# Substitutions in a minibinder against an alphaproteobacterial serine kinase

The target is a serine kinase from Alphaproteobacteria, possibly just one domain of it.

Target sequence: MNGHSKQILIVNKRGLHARASAKFVAAAAAMDGTTVTVTKDSNSALGGSILGLMMLGAAKGDTITLTVEGEAAAARLVELAMLVETGFGED

Its binding site joins two helical patches and their neighbouring loops, facing a 69-residue minibinder with three helices.

Starting binder: DELTPKQIDAALSEILRNHPKILGEKFQEFDDEVEALGTPLSNAQLVRAMSAAVHRRKAYLRRRGLINQ

Co-folded model of the target and the binder:
Amino acid sequence: MNGHSKQILIVNKRGLHARASAKFVAAAAAMDGTTVTVTKDSNSALGGSILGLMMLGAAKGDTITLTVEGEAAAARLVELAMLVETGFGED
Amino acid sequence: DELTPKQIDAALSEILRNHPKILGEKFQEFDDEVEALGTPLSNAQLVRAMSAAVHRRKAYLRRRGLINQ
């Protein structure tokens, strides 16, 4: 049971801007033994790449797909999805 | 010189690991500047802006003796 995916709506005003991307990367970086991928449309970025996430251009109202593979993938997907679903703690 | 996206990510990861509060503050300033422009940056513009920000941050840290190079 190595991989889990979820489609999530971006709800915060600024989307995956610099600060939101940094919060996501900080959370993903704590997940040793896990590969996190964020996909928008046909473009993907590693969850550890602040610039990669910003370059996806995910805005409020866009849908991204989180894919988590590896150790504890289901629980870690829930944690990362919650960060996105709560708008990275922003308006 | 302009950093590549890979070089930018490596520098940002190091700064995030070692100076997370400073990075958060500088990213807030960056996001506010982009919002004030009224249009989103292209990826090329983003790379240029982040490369400049990384260079400014490294110069600042070097001046304070927090990094060697």
């Amino acid at each position: 049971m190595n991989g889990h995916s979820k489609q999530i709506l971006i709800v915060n005003k600024r989307g995956l801007h610099a600060r939101a991307s940094a919060k996501f990367v900080a959370a993903a970086a704590a997940m040793d033994g896990t590969t996190v991928t964020v996909t928008k449309d046909s473009n993907s970025a590693l969850g550890g790449s602040i610039l990669g996430l910003m370059m996806l251009g995910a805005a409020k109202g866009d849908t991204i797909t989180l894919t988590v593979e590896g150790e504890a993938a289901a629980a870690r997907l829930v944690e990362l999805a919650m960060l996105v679903e709560t708008g990275f703690g922003e308006d | 010189d302009e950093l590549t996206p890979k070089q930018i990510d490596a520098a940002l990861s190091e700064i995030l690991r070692n100076h997370p509060k400073i990075l958060g503050e500088k990213f807030q300033e960056f996001d506010d500047e982009v919002e004030a422009l009224g249009t989103p940056l292209s990826n090329a513009q983003l790379v240029r802006a982040m490369s400049a920000a990384v260079h400014r941050r490294k110069a600042y840290l070097r001046r304070r003796g927090l990094i060697n190079q």

One target patch includes Ala18, Arg19, Ala22, Val25 and Ala26, preceded by a loop bearing Lys13, Arg14 and His17. The other includes the hydrophobic Ile50, Leu51, Met54 and Met55, preceded by loop residues Gly48 and Ser49.

All structures and binding effects here are computed by a model, not measured. Each mutant is made from and compared with the reference, the best design so far.

## Lysine 21 to glutamate, glutamate 35 to aspartate

This pair ranks about the same as the starting design, which remains the reference. Both positions lie in binder helix 2, where residue 21 has no steady target contact with either charge. Glu35 forms salt bridges with target Lys13 and Arg14, while the shorter aspartate keeps only the second. Binder Pro5 also gains contact with target Leu51. The Lys13 bridge seems dispensable, or its loss is offset.

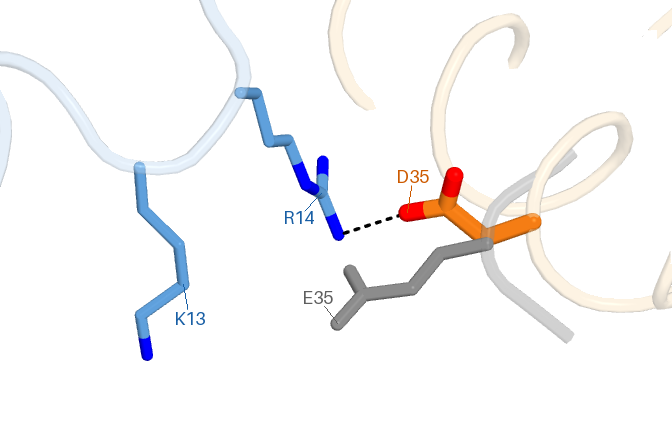
Glutamate 35 to aspartate near target Lys13 and Arg14, with the old side chain gray, the new one orange and target residues blue. These views use one predicted model apiece and draw its polar contacts as dashes; the text counts only contacts that most of the models share.

## Aspartate 9 to isoleucine, aspartate 31 to lysine

The mutant is a far poorer predicted binder. In the reference, Asp9 of helix 1 hydrogen-bonds to target Ser49 and the backbone of Ile50 and Leu51. Asp31 of helix 2 does likewise with target His17 and the backbone of Ala18 and Arg19. Each aspartate appears to cap the start of a target helix, where exposed backbone NH groups suit a carboxylate. Neither new side chain can accept such bonds, and the model cannot place the mutant reliably.

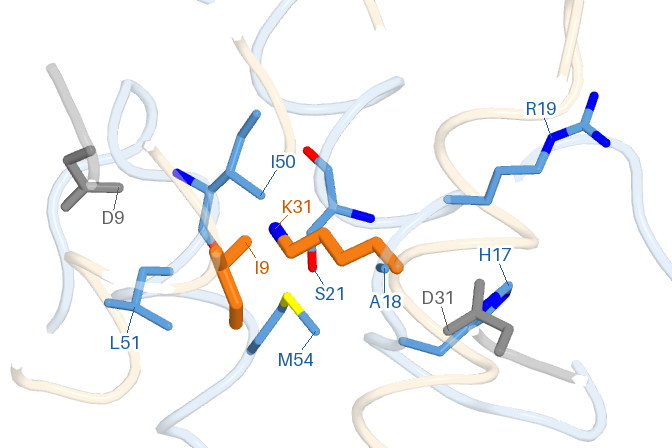
Aspartate 9 to isoleucine and aspartate 31 to lysine, laid onto the reference pose near target His17, Ala18, Arg19, Ile50 and Leu51.

## Asparagine 43 to leucine, leucine 46 to tryptophan

These helix 3 substitutions rank worse. Binder Asn43 originally rests against target Met55, and Leu46 against target Leu51, Met54 and Met55. Tryptophan may be too bulky for this patch, but the mutant's placement is uncertain and either change could be responsible.

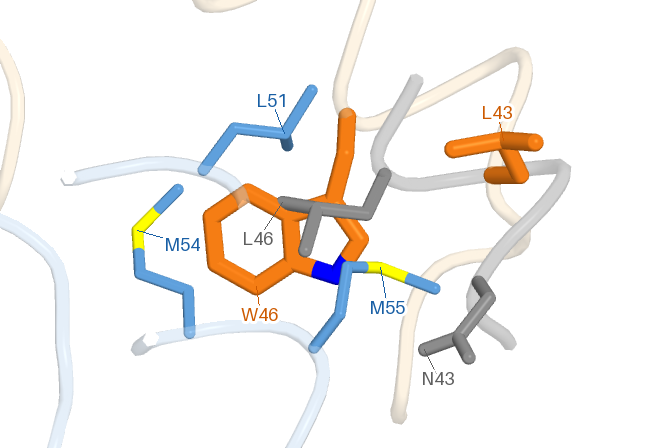
Asparagine 43 to leucine and leucine 46 to tryptophan, with target Leu51, Met54 and Met55.

## Aspartate 9 to alanine, aspartate 31 to serine

The predicted effect is strongly negative, and no dependable bound structure emerges. Such small side chains are unlikely to crowd the target, so losing the aspartates' hydrogen bonds is the likelier cause.

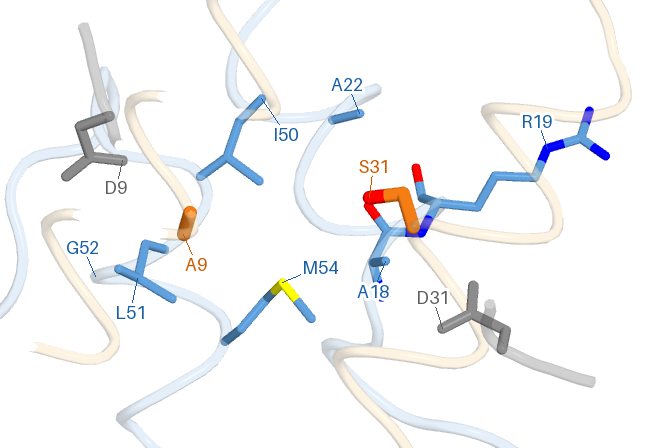
Aspartate 9 to alanine and aspartate 31 to serine, laid onto the reference pose near target Ala18, Arg19, Ile50 and Leu51.

## Glutamine 28 to glutamate

Glutamate here makes a better predicted binder, which becomes the reference. Gln28, in helix 2, lies against target Arg19 and hydrogen-bonds to it. Glutamate has nearly the same shape but a negative charge, and it forms a salt bridge instead, which plausibly explains the gain.

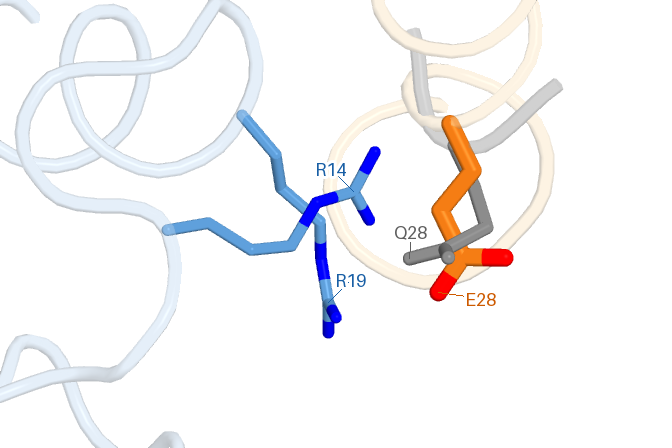
Glutamine 28 to glutamate, with target Arg14 and Arg19.

## Isoleucine 8 to tryptophan

By the model, this mutant is far less likely to bind. Ile8 in helix 1 sits against target Leu51, whereas the tryptophan version has no trustworthy placement. Both side chains are hydrophobic, so size or shape is probably the problem.

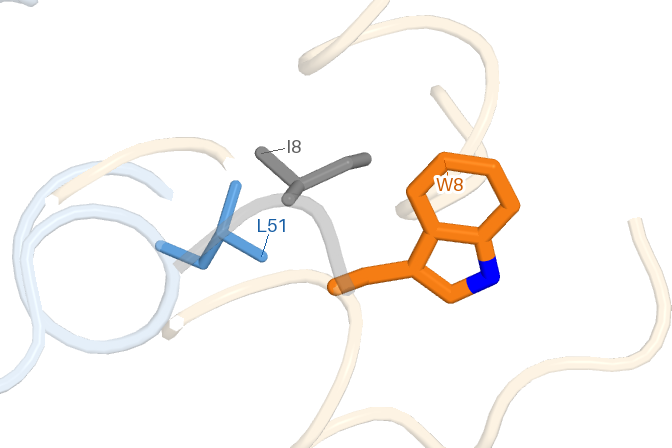
Isoleucine 8 to tryptophan, beside target Leu51.

## Glutamate 28 to glutamine, glutamate 35 to aspartate

Together these rank worse. Position 28 trades its salt bridge with target Arg19 for a hydrogen bond and packing, and binder Asp9 loses its bond to the target's Ile50 backbone. Asp35 still pairs with target Arg14. Since it was tolerated earlier, the lost charge at 28 is the likelier cause.

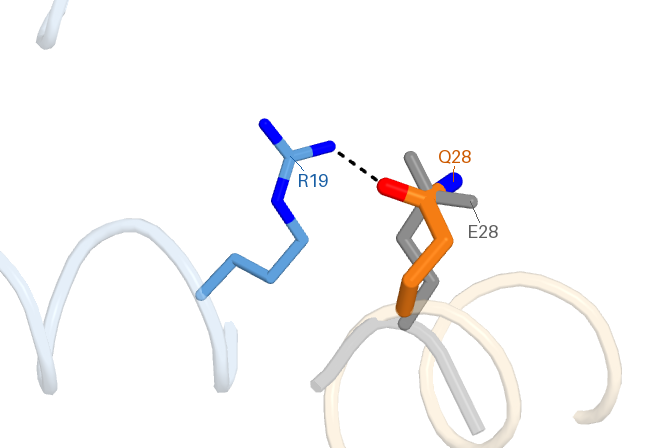
Glutamate 28 to glutamine, beside target Arg19.

## Aspartate 9 to leucine, methionine 50 to histidine

The pair is predicted to bind far worse, and its new contacts cannot be read reliably. Leucine cannot reproduce Asp9's hydrogen bonds. Histidine puts a polar ring where Met50, in helix 3, meets target Leu51 and Met54. Either mismatch could contribute.

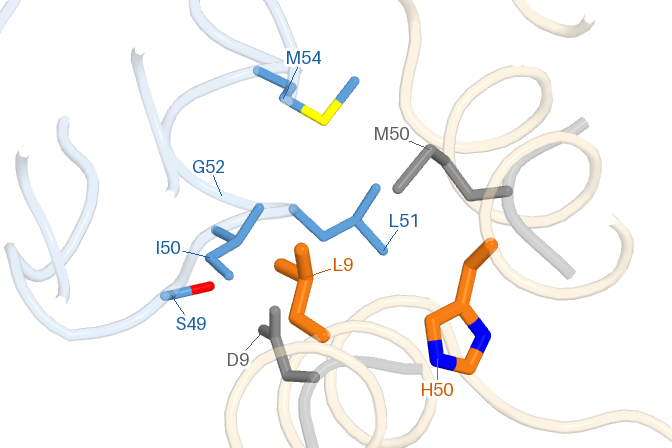
Aspartate 9 to leucine and methionine 50 to histidine, laid onto the reference pose near target Ser49, Ile50, Leu51 and Met54.

## Phenylalanine 27 to arginine, aspartate 31 to glutamate

This mutant ranks far worse, with no settled position on the target. Phe27 in helix 2 covers target Ala18, Arg19 and Ala22, so arginine would bring like charges together. Glutamate keeps Asp31's charge but may be too long for its hydrogen bonds. The two effects cannot be separated.

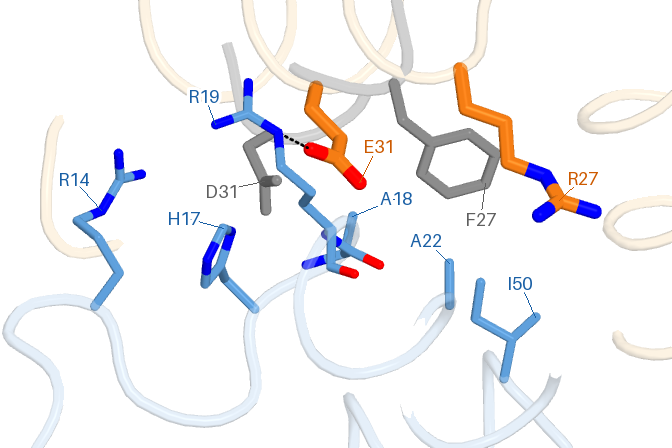
Phenylalanine 27 to arginine and aspartate 31 to glutamate, with target His17, Ala18, Arg19 and Ala22.

## Phenylalanine 27 to leucine, alanine 49 to arginine

The predicted effect is positive, and both substitutions enter the reference. The smaller Leu27 keeps only the contact with target Ala18, binder Glu28 loses its bridge to target Arg19, and position 49 in helix 3 has no steady contact before or after. These contacts do not explain the gain.

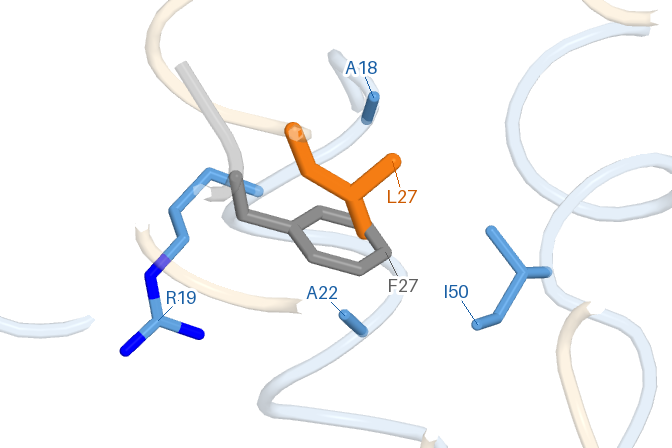
Phenylalanine 27 to leucine, with target Ala18, Arg19, Ala22 and Ile50.

## Leucine 27 to phenylalanine, glutamate 28 to glutamine

Restoring these starting residues gives a poorer predicted binder. Phenylalanine extends the contact from target Ala18 to Arg19, Ala22 and Ile50, while residue 28 only grazes the target in either form. More contact is therefore not automatically better, although the lost negative charge may also matter.

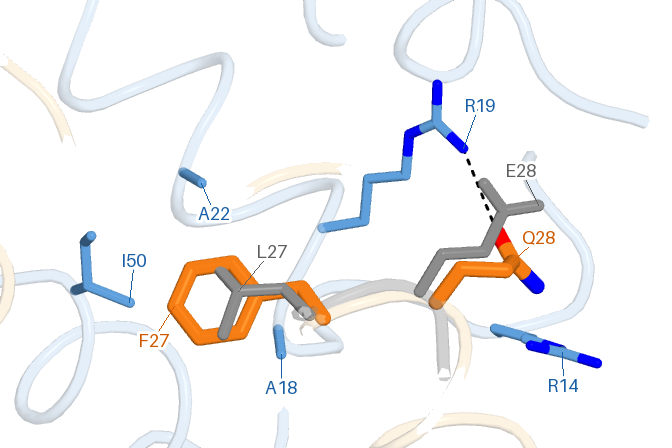
Leucine 27 to phenylalanine and glutamate 28 to glutamine, with target Arg14, Ala18, Arg19, Ala22 and Ile50.

## Valine 47 to alanine

The ranking is essentially unchanged, so the reference keeps valine. This helix 3 residue only brushes target Leu51 and Met55, and alanine still brushes Met55. Binder Leu46 loses contact with target Leu51 at no evident cost. Position 47 appears peripheral.

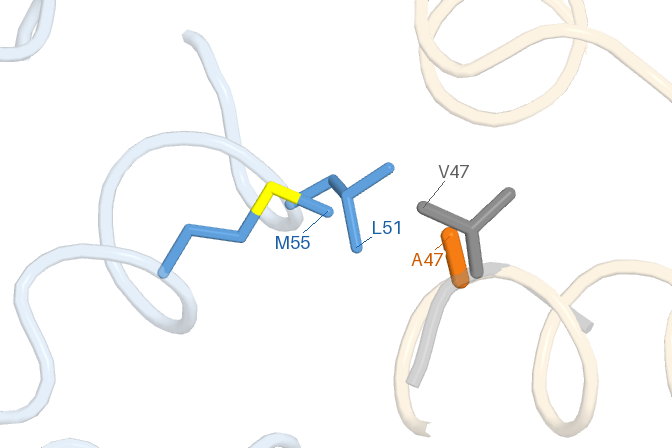
Valine 47 to alanine, with target Leu51 and Met55.

## Aspartate 9 to leucine, leucine 12 to serine

With these helix 1 substitutions, the model finds binding far less likely and gives no reliable arrangement. The mutant lacks both Asp9's carboxylate and the hydrophobic side chain that Leu12 sets against target Ile50. Either loss could loosen this helix's hold.

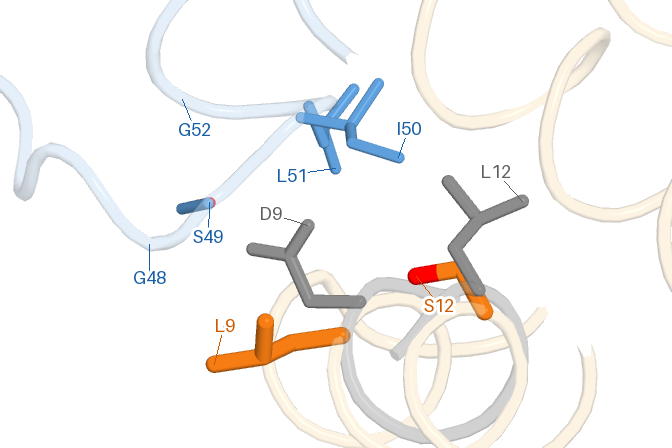
Aspartate 9 to leucine and leucine 12 to serine, with target Ser49, Ile50 and Leu51.

## Aspartate 31 to histidine, glutamate 35 to arginine

This combination ranks far worse. His31 touches target His17 but makes none of the aspartate's hydrogen bonds. Position 35 gives up its bridge to target Arg14 and meets target Ala59 instead. Removing two negative charges beside a basic loop probably encourages this altered pose.

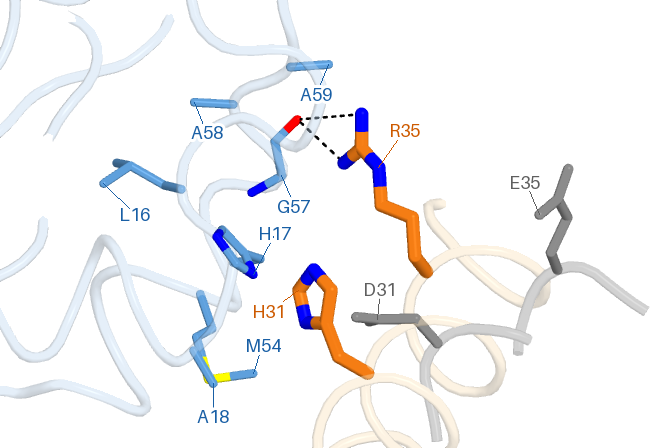
Aspartate 31 to histidine and glutamate 35 to arginine, with the old binder laid onto the new pose near target His17, Ala18 and Ala59.

## Glutamate 2 to methionine, serine 13 to asparagine

The mutant is predicted to bind better and becomes the reference. Ser13 in helix 1 scarcely reaches target Gly48, but the longer asparagine hydrogen-bonds to its backbone. Position 2, in a binder loop, has no lasting contact either way. The new bond is a plausible contributor, though neither change is tested alone.

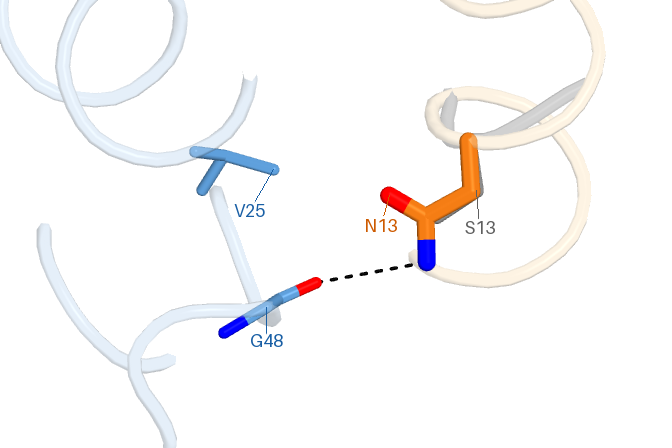
Serine 13 to asparagine, with target Val25 and Gly48.

## Leucine 16 to valine

Valine here has a negative predicted effect. Binder Leu16 reaches from helix 1 to target Val25 and Ala26, and valine loses both contacts, presumably because it is shorter. A new contact between binder Pro5 and target Leu51 does not make up the difference.

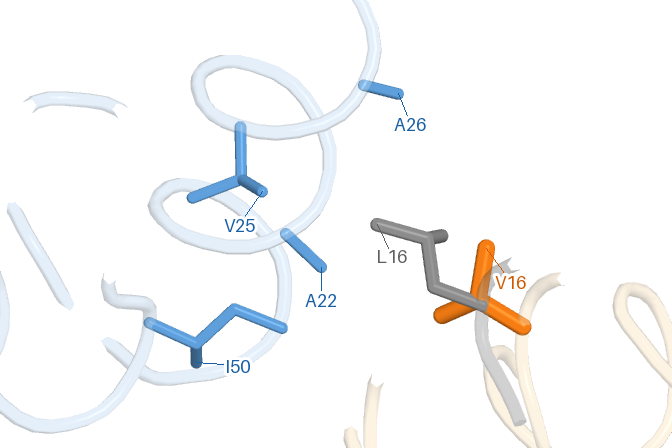
Leucine 16 to valine, with target Ala22, Val25, Ala26 and Ile50.

## Glycine 24 to alanine, arginine 57 to isoleucine

This pair ranks far better, and both substitutions are carried forward. Before and after, position 24 in helix 2 only skims target Arg19, and position 57 in helix 3 makes no steady contact. Elsewhere, binder Pro5 gains contact with target Leu51, and Leu27 with target Arg19. Alanine favors helices more than glycine does and may steady helix 2, but the edited residues' own contacts do not explain so large a gain.

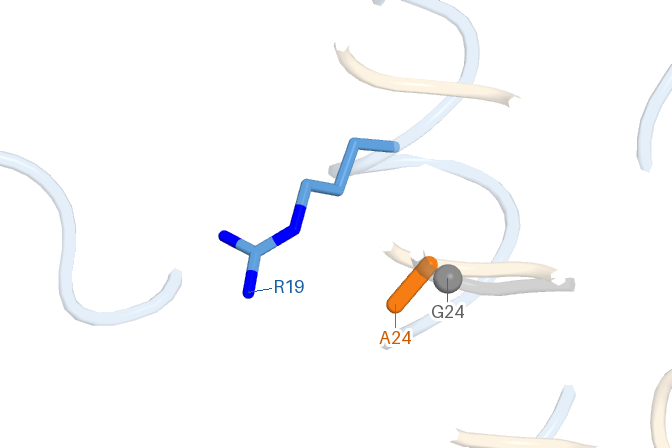
Glycine 24 to alanine, beside target Arg19.

## Asparagine 13 to alanine, arginine 49 to alanine

The predicted effect is roughly neutral, and the reference stands. Ala13 loses the hydrogen bond to target Gly48, while binder position 49 still has no steady partner. This cautions against crediting Asn13 or Arg49 alone for the earlier gains.

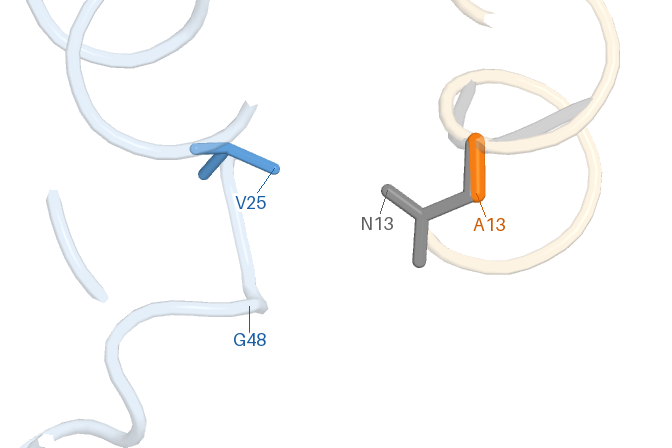
Asparagine 13 to alanine, with target Val25 and Gly48.

## The resulting design and what the target wants

The best design ranks far better than the start and has a confidently predicted interface. It carries glutamate 2 to methionine, serine 13 to asparagine, glycine 24 to alanine, phenylalanine 27 to leucine, glutamine 28 to glutamate, alanine 49 to arginine and arginine 57 to isoleucine.

Final binder: DMLTPKQIDAALNEILRNHPKILAEKLEEFDDEVEALGTPLSNAQLVRRMSAAVHRIKAYLRRRGLINQ

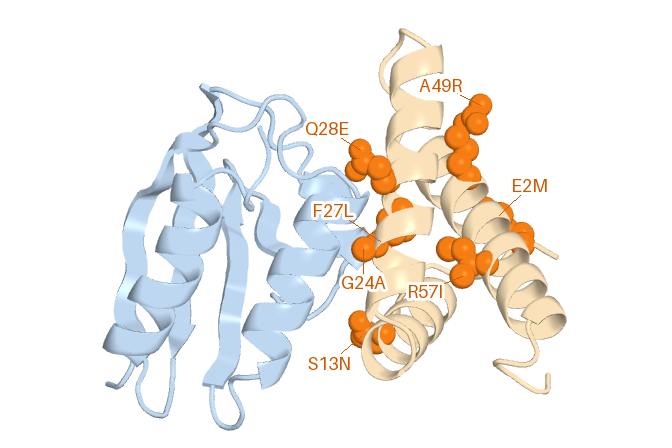
The whole final complex, with the target pale blue, the binder pale orange and side chains that differ from the start as orange spheres.

The predictions favor aspartates at binder positions 9 and 31, each bonding to the backbone at the start of a target helix. Every mutant replacing either ranks far worse, though always with a second substitution present. They also favor acidic side chains facing the target's arginines: binder Glu28, Asp32 and Glu35 all bridge to target Arg14 in the final model.

Around these polar contacts, the predictions favor medium-sized hydrophobic residues. Binder Ile8 and Leu12 meet target Leu51 and Ile50, Leu16 reaches target Val25 and Ala26, and Leu27 lies against target Ala18 and Arg19. Binder Leu46 and Met50 cover the patch around target Met54. Ala24 and Ile57 are worth keeping together in the binder despite making little direct contact.

The model disfavors tryptophan at position 8 and the shorter valine at 16. Paired substitutions also suggest avoiding extra bulk at 46, polar residues at 12 and 50, and positive charge at 27, 31 and 35.